How do you grip a protein surface made mostly of loops, where oily and aromatic side chains sit beside charges and exposed backbone? A binder has to cover the greasy parts without leaving polar groups stranded. That is the problem posed by NirD, the small subunit of a nitrite reductase from Pseudomonadota, and our binder is a nanobody.

The target sequence is: MMWKNICKASELDQDQGVSVTVEGKEIGVFLVDEKPYAIADICPHAYARLSQGFVDGDTVECPLHEAVFEIKTGKCTKGPGSDVTIYPIQIVDGQVQIQL

The starting nanobody is: EVQLVESGGGLVQPGGSLRLSCAASGVTLPVLAYGWFRQAPGKGREFVATHIIDGGGDRTNYADSVKGRFTISRDNAGNSVYLQMNSLRAEDTAVYYCLFNIRPSPGSGVGDLYWGQGTQVTVSS

The two are predicted to dock like this:
């Protein structure tokens, strides 16, 4: 398992996710309490990106309907649907890194 | 370029009504969904209503806080989206944003969101 650089840490924001594509996978990257988290970016209920969703602390709401996901765990806590995949993530020397 | 312009906001008394409009221009690729979100001062963005353009099921979603009071609609040409807001309450005070989810290419299975500058709704005695 190898760490892959996906973006600069300076691109992350506590109020908005960042969308990246790595090896054909679409991933939403978020900051919660200054720590990075990575979840699958595609809402399983609609054709929307969770990285464009409505962040509220440690949750993100799908922008197209009422699904709410815990950013740290990928767990769907509101709405009819599946959890999203989470990915190991870290920041090293200003680079955000992920394992797929 | 995609541009969305919201209008129709204003000051209204509790129990009153407003109709918000959203004019879309520069939309050349398929629209997957349209809707509204809002942001009250000092709060995060909040889902209000969406209509998802697909082939099945109930495709219109409302936040629990607005169900039965708000109705989303679209004109026949698809260039304008509306939000009819009835029985307005003080907690509906916010900037309201129109959103469109638009495919970035004809074959894309996911859309990108666009929204405008917002229109202020103030519900106050």
């Amino acid at each position: 398992m190898m760490w892959k650089n996906i973006c600069k840490a300076s691109e992350l924001d506590q109020d908005q996710g960042v969308s990246v594509t790595v090896e054909g996978k679409e991933i939403g990257v978020f900051l919660v309490d200054e720590k990075p988290y990575a979840i699958a970016d595609i809402c399983p209920h609609a054709y929307a990106r969770l990285s464009q969703g409505f962040v509220d602390g440690d949750t993100v709401e799908c922008p197209l309907h009422e699904a709410v996901f815990e950013i740290k765990t990928g767990k769907c806590t509101k709405g009819p649907g599946s959890d999203v995949t989470i990915y190991p993530i870290q920041i090293v020397d200003g680079q955000v890194q992920i394992q797929l | 370029e995609v541009q969305l312009v919201e209008s129709g906001g204003g000051l209204v008394q509790p129990g009153g009504s407003l109709r918000l409009s959203c004019a879309a221009s520069g939309v050349t690729l398929p629209v997957l969904a349209y809707g509204w979100f809002r942001q009250a001062p000092g709060k995060g963005r909040e889902f209000v209503a969406t209509h998802i353009i697909d082939g099945g099921g109930d495709r219109t979603n409302y936040a629990d806080s607005v169900k039965g009071r708000f109705t989303i609609s679209r004109d026949n040409a698809g260039n304008s989206v509306y939000l009819q807001m009835n029985s307005l309450r003080a907690e509906d005070t916010a900037v309201y944003y129109c959103l469109f989810n638009i495919r970035p290419s004809p074959g894309s299975g996911v859309g990108d969101l666009y929204w405008g500058q917002g229109t202020q709704v103030t519900v106050s005695s």

We number each chain sequentially, without an antibody numbering scheme. Every structure and binding effect here is computed, and none is measured.

At the start, the nanobody's framework meets the target's Phe54, His65 and Glu66. Its CDR2 loop lies against target Leu64, while CDR3 reaches Tyr47, Arg49, Gln52 and Pro63. Each new design is made from the best design so far and compared with it.

## Design 1: D112W

Asp112, in the nanobody's CDR3, forms a salt bridge with target Arg49. Replacing it with tryptophan is predicted to boost binding, and this becomes the best design so far.

The indole lies against the target's Ser19, Arg49 and Gln52, and binder Gly111 gains a backbone hydrogen bond to Arg49. Arginine offers a flat face and a hydrocarbon stem as well as a charge, and covering that surface probably pays more than the salt bridge does.

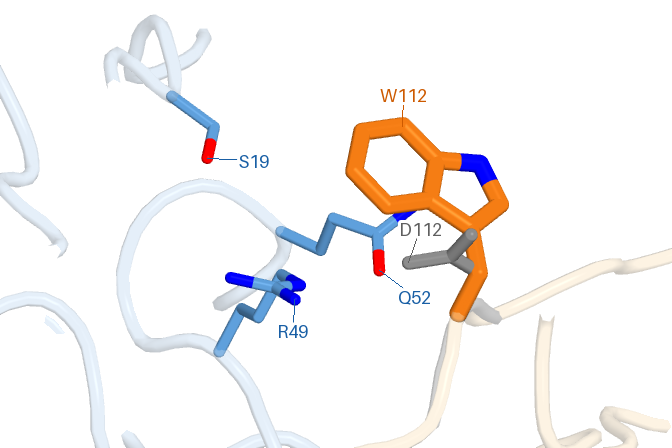
D112W beside target Ser19, Arg49 and Gln52, with the old side chain in gray, the new one in orange and target residues in blue. Only one of the repeated predictions is pictured each time, with dashes for its possible hydrogen bonds; the discussion ignores those that don't recur across predictions.

## Design 2: T50S+G109M+L113R

In CDR2, Thr50 touches target Leu64 and hydrogen-bonds to its backbone. In CDR3, Gly109 grazes target Tyr47, while Leu113 rests on Gln52 and Pro63 and bonds to Gln52 through its backbone. The combination is predicted to be very harmful.

No reliable binding pose emerges, so we cannot read new contacts. Burying an arginine near target Arg49 could be costly, but the blame cannot be separated.

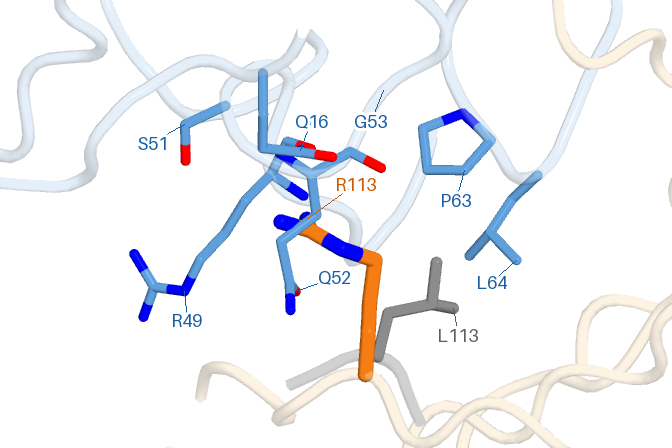
L113R, laid onto the earlier design's pose, near target Arg49, Gln52, Pro63 and Leu64.

## Design 3: L99G

Leu99 of CDR3 only brushes the target's Phe54, Pro63 and Leu64. Removing its side chain is predicted to diminish binding.

Glycine makes no lasting contact. Binder Trp115 now meets Phe54, but binder Arg45 loses its hydrogen bonds to target Asp15, Gln16 and Gly53. The leucine probably fills space that supports the surrounding interface.

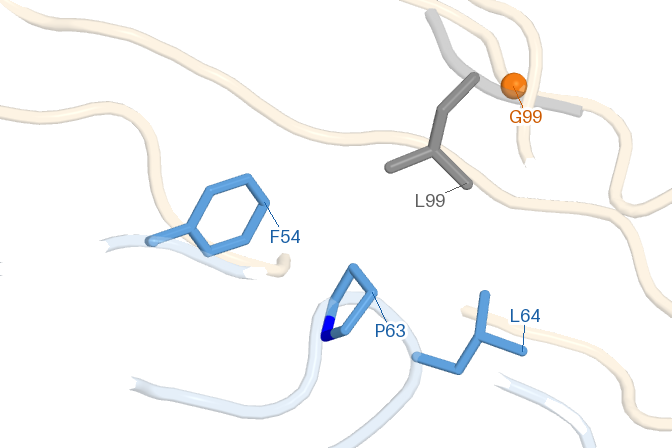
L99G with target Phe54, Pro63 and Leu64.

## Design 4: G109R

Back in CDR3, Gly109 makes only glancing contact with target Tyr47. An arginine here is predicted to be harmless, with no real gain, so we do not keep it.

It too merely skims Tyr47, which suggests that the side chain points mostly into solvent.

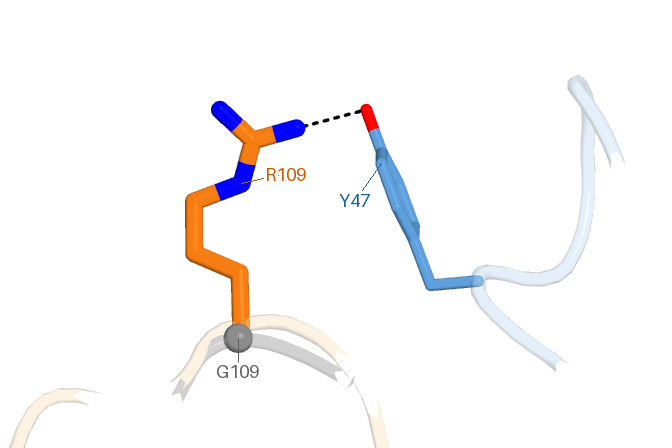
G109R near target Tyr47.

## Design 5: T50L

The nanobody's Thr50 offers target Leu64 both side-chain contact and a hydrogen bond to its backbone. Leucine in its place is predicted to diminish binding sharply.

It still touches Leu64, but the hydrogen bond is gone. Even ending a like-charge encounter between binder Asp64 and target Glu66 does not compensate. The lost bond or the extra bulk could be responsible.

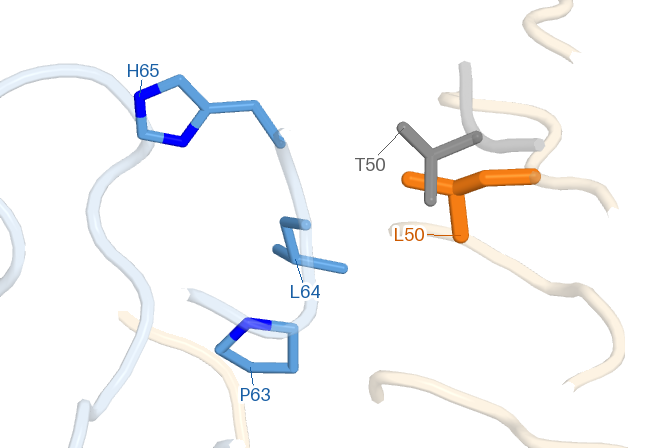
T50L beside target Pro63, Leu64 and His65.

## Design 6: D54G+V110F

Asp54 in CDR2 has no persistent target contact, whereas Val110 in CDR3 leans on target Ile42 and Arg49. Together these mutations are predicted to be harmful.

Gly54 stays clear of the target. Phe110 keeps the valine's partners and reaches target Glu26, while binder Arg45 loses its bond to the backbone of target Asp15. The ring may be too bulky, or glycine may loosen CDR2.

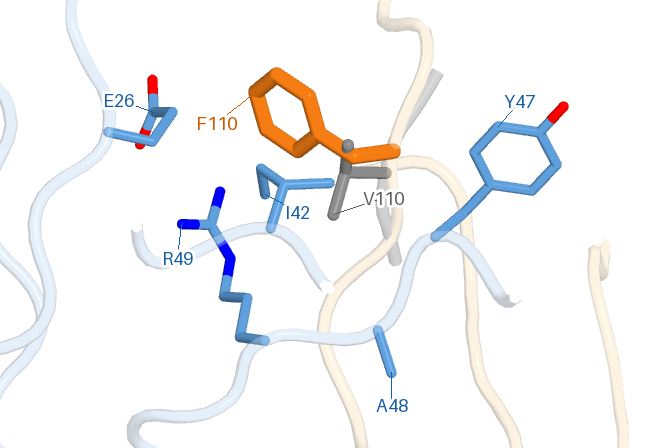
V110F among target Glu26, Ile42, Tyr47, Ala48 and Arg49.

## Design 7: I52P+L113F

Ile52 in CDR2 touches target Leu64, and Leu113 in CDR3 covers Gln52 and Pro63. This pair is predicted to diminish binding.

Phe113 keeps the leucine's contacts and adds target Ala48 and Leu64, and binder Leu99 settles against Pro63. However, the binder's Pro52 and Asn101 both let go of Leu64. Proline may distort CDR2, or the ring may crowd its neighbors; we cannot tell which.

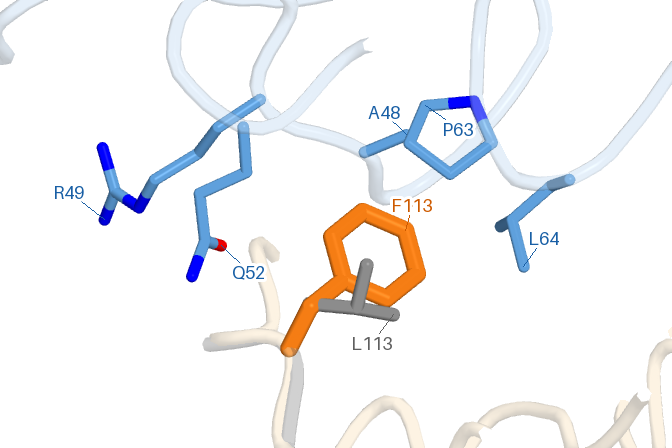
L113F with target Ala48, Arg49, Gln52, Pro63 and Leu64.

## Design 8: L32F+D54Y

Leu32 in CDR1 now only brushes target Tyr47, and binder Asp54 has no regular partner. Making both aromatic is predicted to be harmful.

Phe32 does engage Tyr47, and binder Leu113 reaches target Leu64, while Tyr54 finds nothing. But binder Gly111 loses its backbone bond to Tyr47, and the Arg45 bond to target Asp15 also goes. Perhaps the new contact with Tyr47 disturbs the CDR3 backbone, though neither mutation is tested alone.

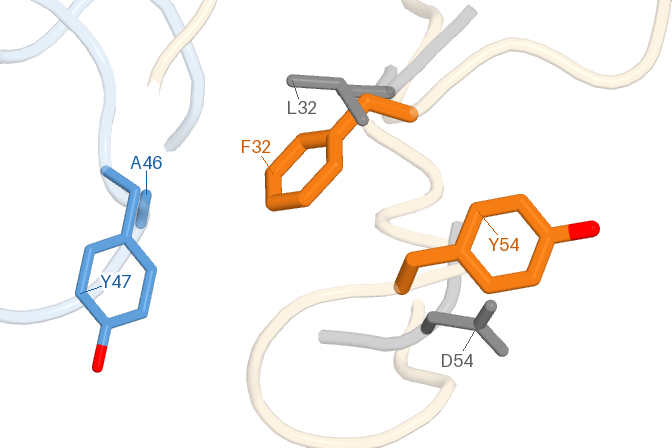
L32F+D54Y, shown with target Ala46 and Tyr47.

## Design 9: L113N

Binder Leu113 holds target Gln52 by a backbone hydrogen bond and lays its side chain over Gln52 and Pro63. Asparagine is predicted to diminish binding.

The backbone bond survives, but the side-chain contacts vanish. Elsewhere, binder Ile52 gains target Tyr47, and Arg45 releases target Asp15. A polar amide is probably a poor cover for the proline's hydrocarbon ring.

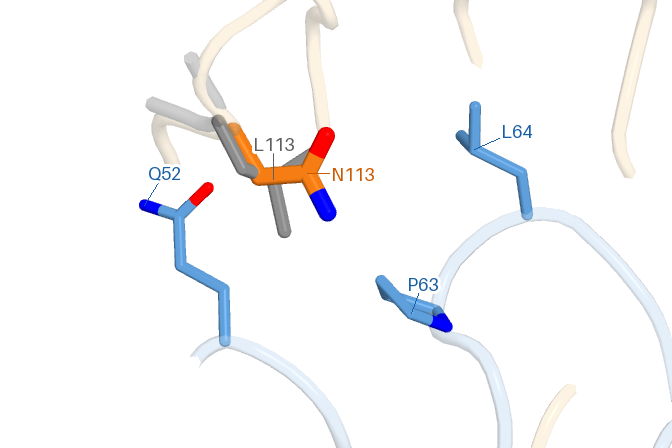
L113N near target Gln52, Pro63 and Leu64.

## Design 10: G109L

Next, leucine replaces binder Gly109, at the edge of target Tyr47. The predicted effect is neutral, and glycine stays.

Leucine scarcely reaches Tyr47. With charged and oily side chains both tolerated, this position seems to lie outside the working interface.

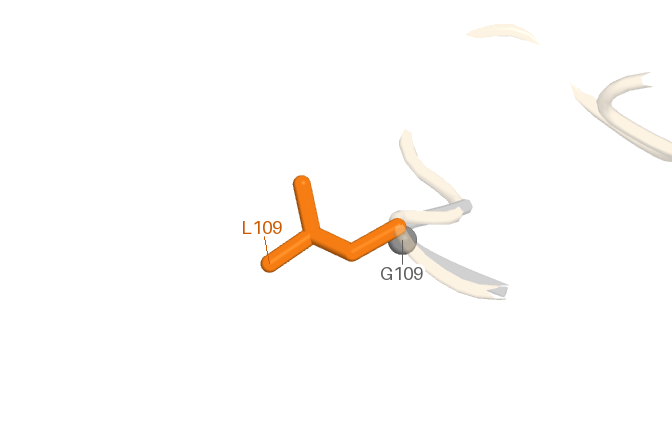
L109 replacing glycine in G109L, with no target residue close enough to be drawn.

## Design 11: T50V

Binder Thr50 touches target Leu64 and bonds to its backbone; valine has nearly the same shape, without the hydroxyl. The swap is predicted to be harmless, though no better, so threonine stays.

Valine keeps the contact and gives up the hydrogen bond. Since that bond appears dispensable, leucine's large penalty in design 5 probably comes from its size and shape.

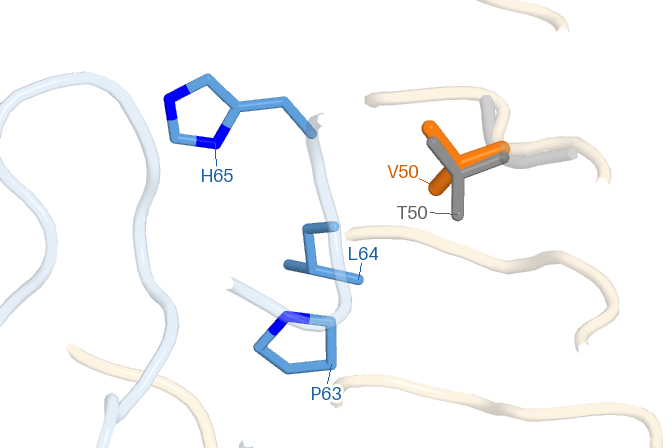
T50V beside target Pro63, Leu64 and His65.

## Design 12: G111A

The backbone of Gly111 in CDR3 hydrogen-bonds to the target's Tyr47 backbone and to Arg49. Adding a methyl group is predicted to be harmful.

Ala111 keeps the bond to Arg49 but loses Tyr47. New contacts from binder Val110 to target Glu26, and from Leu113 to target Leu64, do not make up for it. Glycine probably allows a close approach or backbone turn that alanine resists.

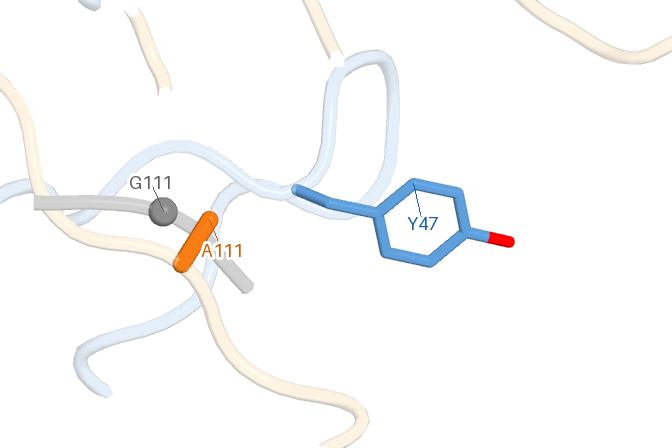
G111A next to target Tyr47.

## Design 13: I52L+D54W+W112H

In the binder, Ile52 touches target Leu64, Asp54 has no settled contact, and Trp112 covers target Ser19, Arg49 and Gln52. Changing all three is predicted to diminish binding severely.

Leu52 still meets Leu64, but neither Trp54 nor His112 holds the target. Binder Gly111 loses its bond to Arg49, and Arg45 its bond to target Asp15. Given design 1, losing the indole is the likeliest cause, although the other mutations may contribute.

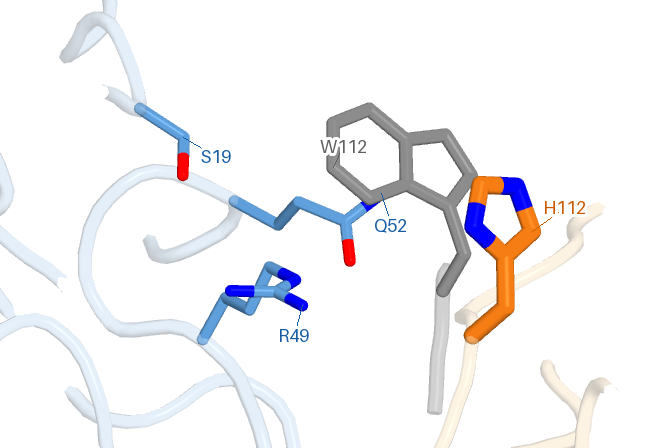
W112H with target Ser19, Arg49 and Gln52.

## Design 14: L99Y+V110I+L113I

These mutations all lie in CDR3. Leu99 skims the target's Phe54, Pro63 and Leu64; Val110 touches Ile42 and Arg49; and Leu113 sits on Gln52 and Pro63. The set is predicted to be helpful, and we carry all three forward.

Tyr99 lies against Phe54 and hydrogen-bonds to the Pro63 backbone. Ile110 adds Tyr47 to the valine's contacts, and Ile113 preserves the leucine's. Tyrosine plausibly suits a spot with both an aromatic neighbor and free backbone, but we cannot credit it alone.

Binder Thr50 loses its bond to target Leu64, and Arg45 again loses target Asp15, so that recurring loss is a weak explanation for earlier setbacks.

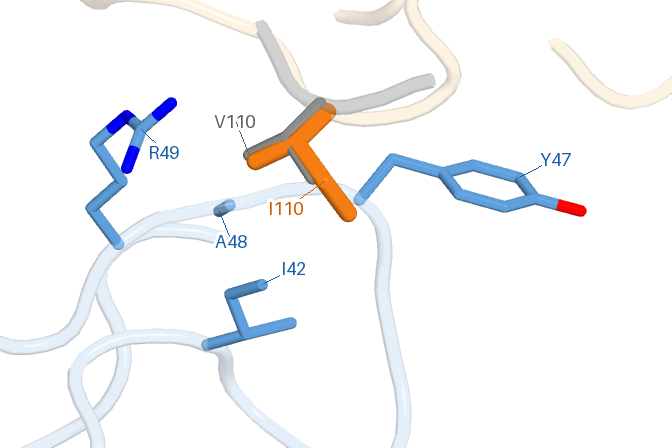
V110I among target Ile42, Tyr47, Ala48 and Arg49.

## Design 15: T50V+P104D

Binder Thr50 now touches target Leu64 without a hydrogen bond, and Pro104 in CDR3 has no stable contact. This pair is predicted to boost binding, and both mutations join the best design so far.

Val50 keeps the Leu64 contact, and Asp104 forms a salt bridge with target Arg49. That arginine now has both an aromatic cover and a counter-charge. Valine was neutral earlier, which points toward the aspartate, although valine may fit better now that the threonine's hydroxyl has lost its target partner.

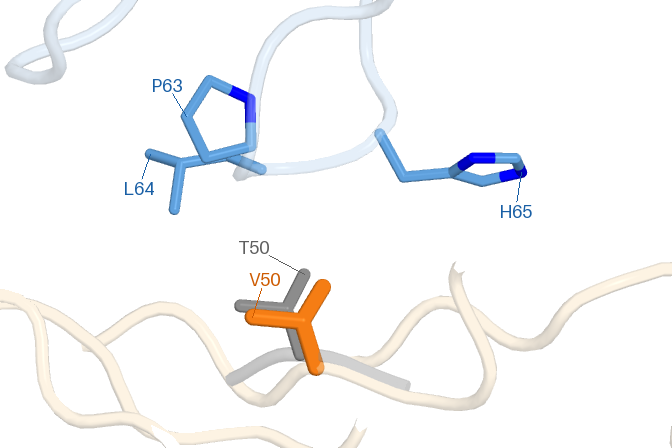
T50V beside target Pro63, Leu64 and His65.

## Design 16: I113L

Binder Ile113 contacts target Gln52 and Pro63, with a backbone bond to Gln52. Returning to leucine is predicted to leave binding essentially unchanged, and we keep isoleucine.

Leucine makes the same contacts, though binder Asn61 loses a hydrogen bond to the backbone of target Leu64. The two isomers seem interchangeable, suggesting that design 14 owes its gain to Tyr99, Ile110 or both.

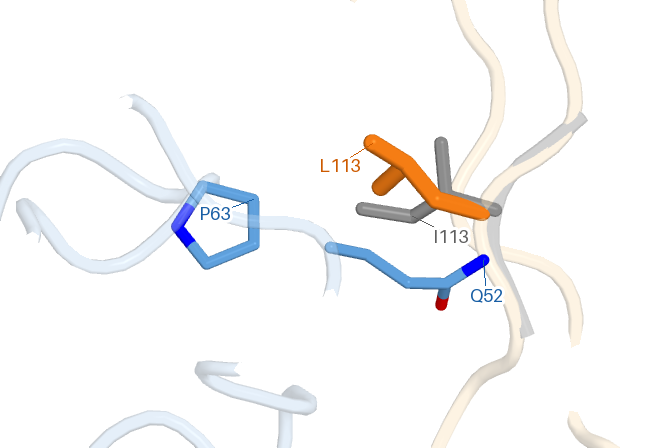
I113L with target Gln52 and Pro63.

## What this target wants

The overall best is design 15, carrying T50V+L99Y+P104D+V110I+D112W+L113I. It is predicted to bind far better than the starting nanobody, and its interface is modelled with confidence.

Its sequence is: EVQLVESGGGLVQPGGSLRLSCAASGVTLPVLAYGWFRQAPGKGREFVAVHIIDGGGDRTNYADSVKGRFTISRDNAGNSVYLQMNSLRAEDTAVYYCYFNIRDSPGSGIGWIYWGQGTQVTVSS

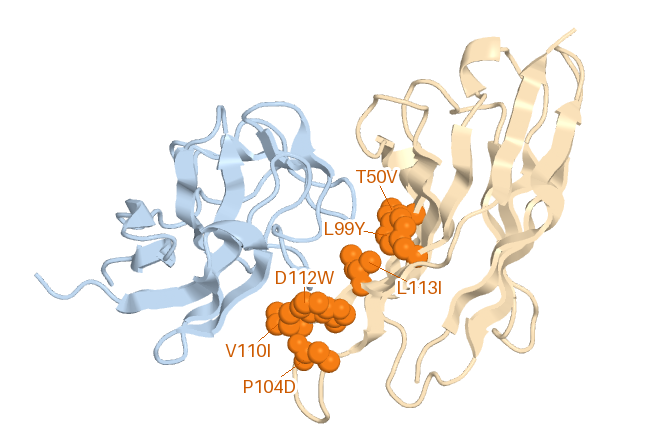
The whole final complex, with the target in pale blue, the binder in pale orange and the side chains that differ from the start as orange spheres.

The predictions favor surrounding target Arg49 from CDR3, with tryptophan at binder position 112, an acid at 104 and a medium aliphatic side chain at 110. They favor glycine at 111, whose backbone bonds to target Tyr47 and Arg49, and leucine or isoleucine at 113 to cover target Gln52 and Pro63.

Around target Phe54, the favored design places Tyr99 alongside framework Phe37, Arg45 and Phe47. Target Leu64 is best met by a small, beta-branched residue at binder position 50, with Ile52 beside it, while binder Arg59 pairs with target Glu66.

The predictions argue against leucine at binder position 50, glycine at 99, alanine at 111 and asparagine at 113. Phenylalanine at 32, 110 or 113 adds contacts, but appears only in combinations that fare worse, and the substitutions at 109 gain nothing. What the predictions favor is a close fit that covers the target's side chains and still lets CDR3 bond to its backbone.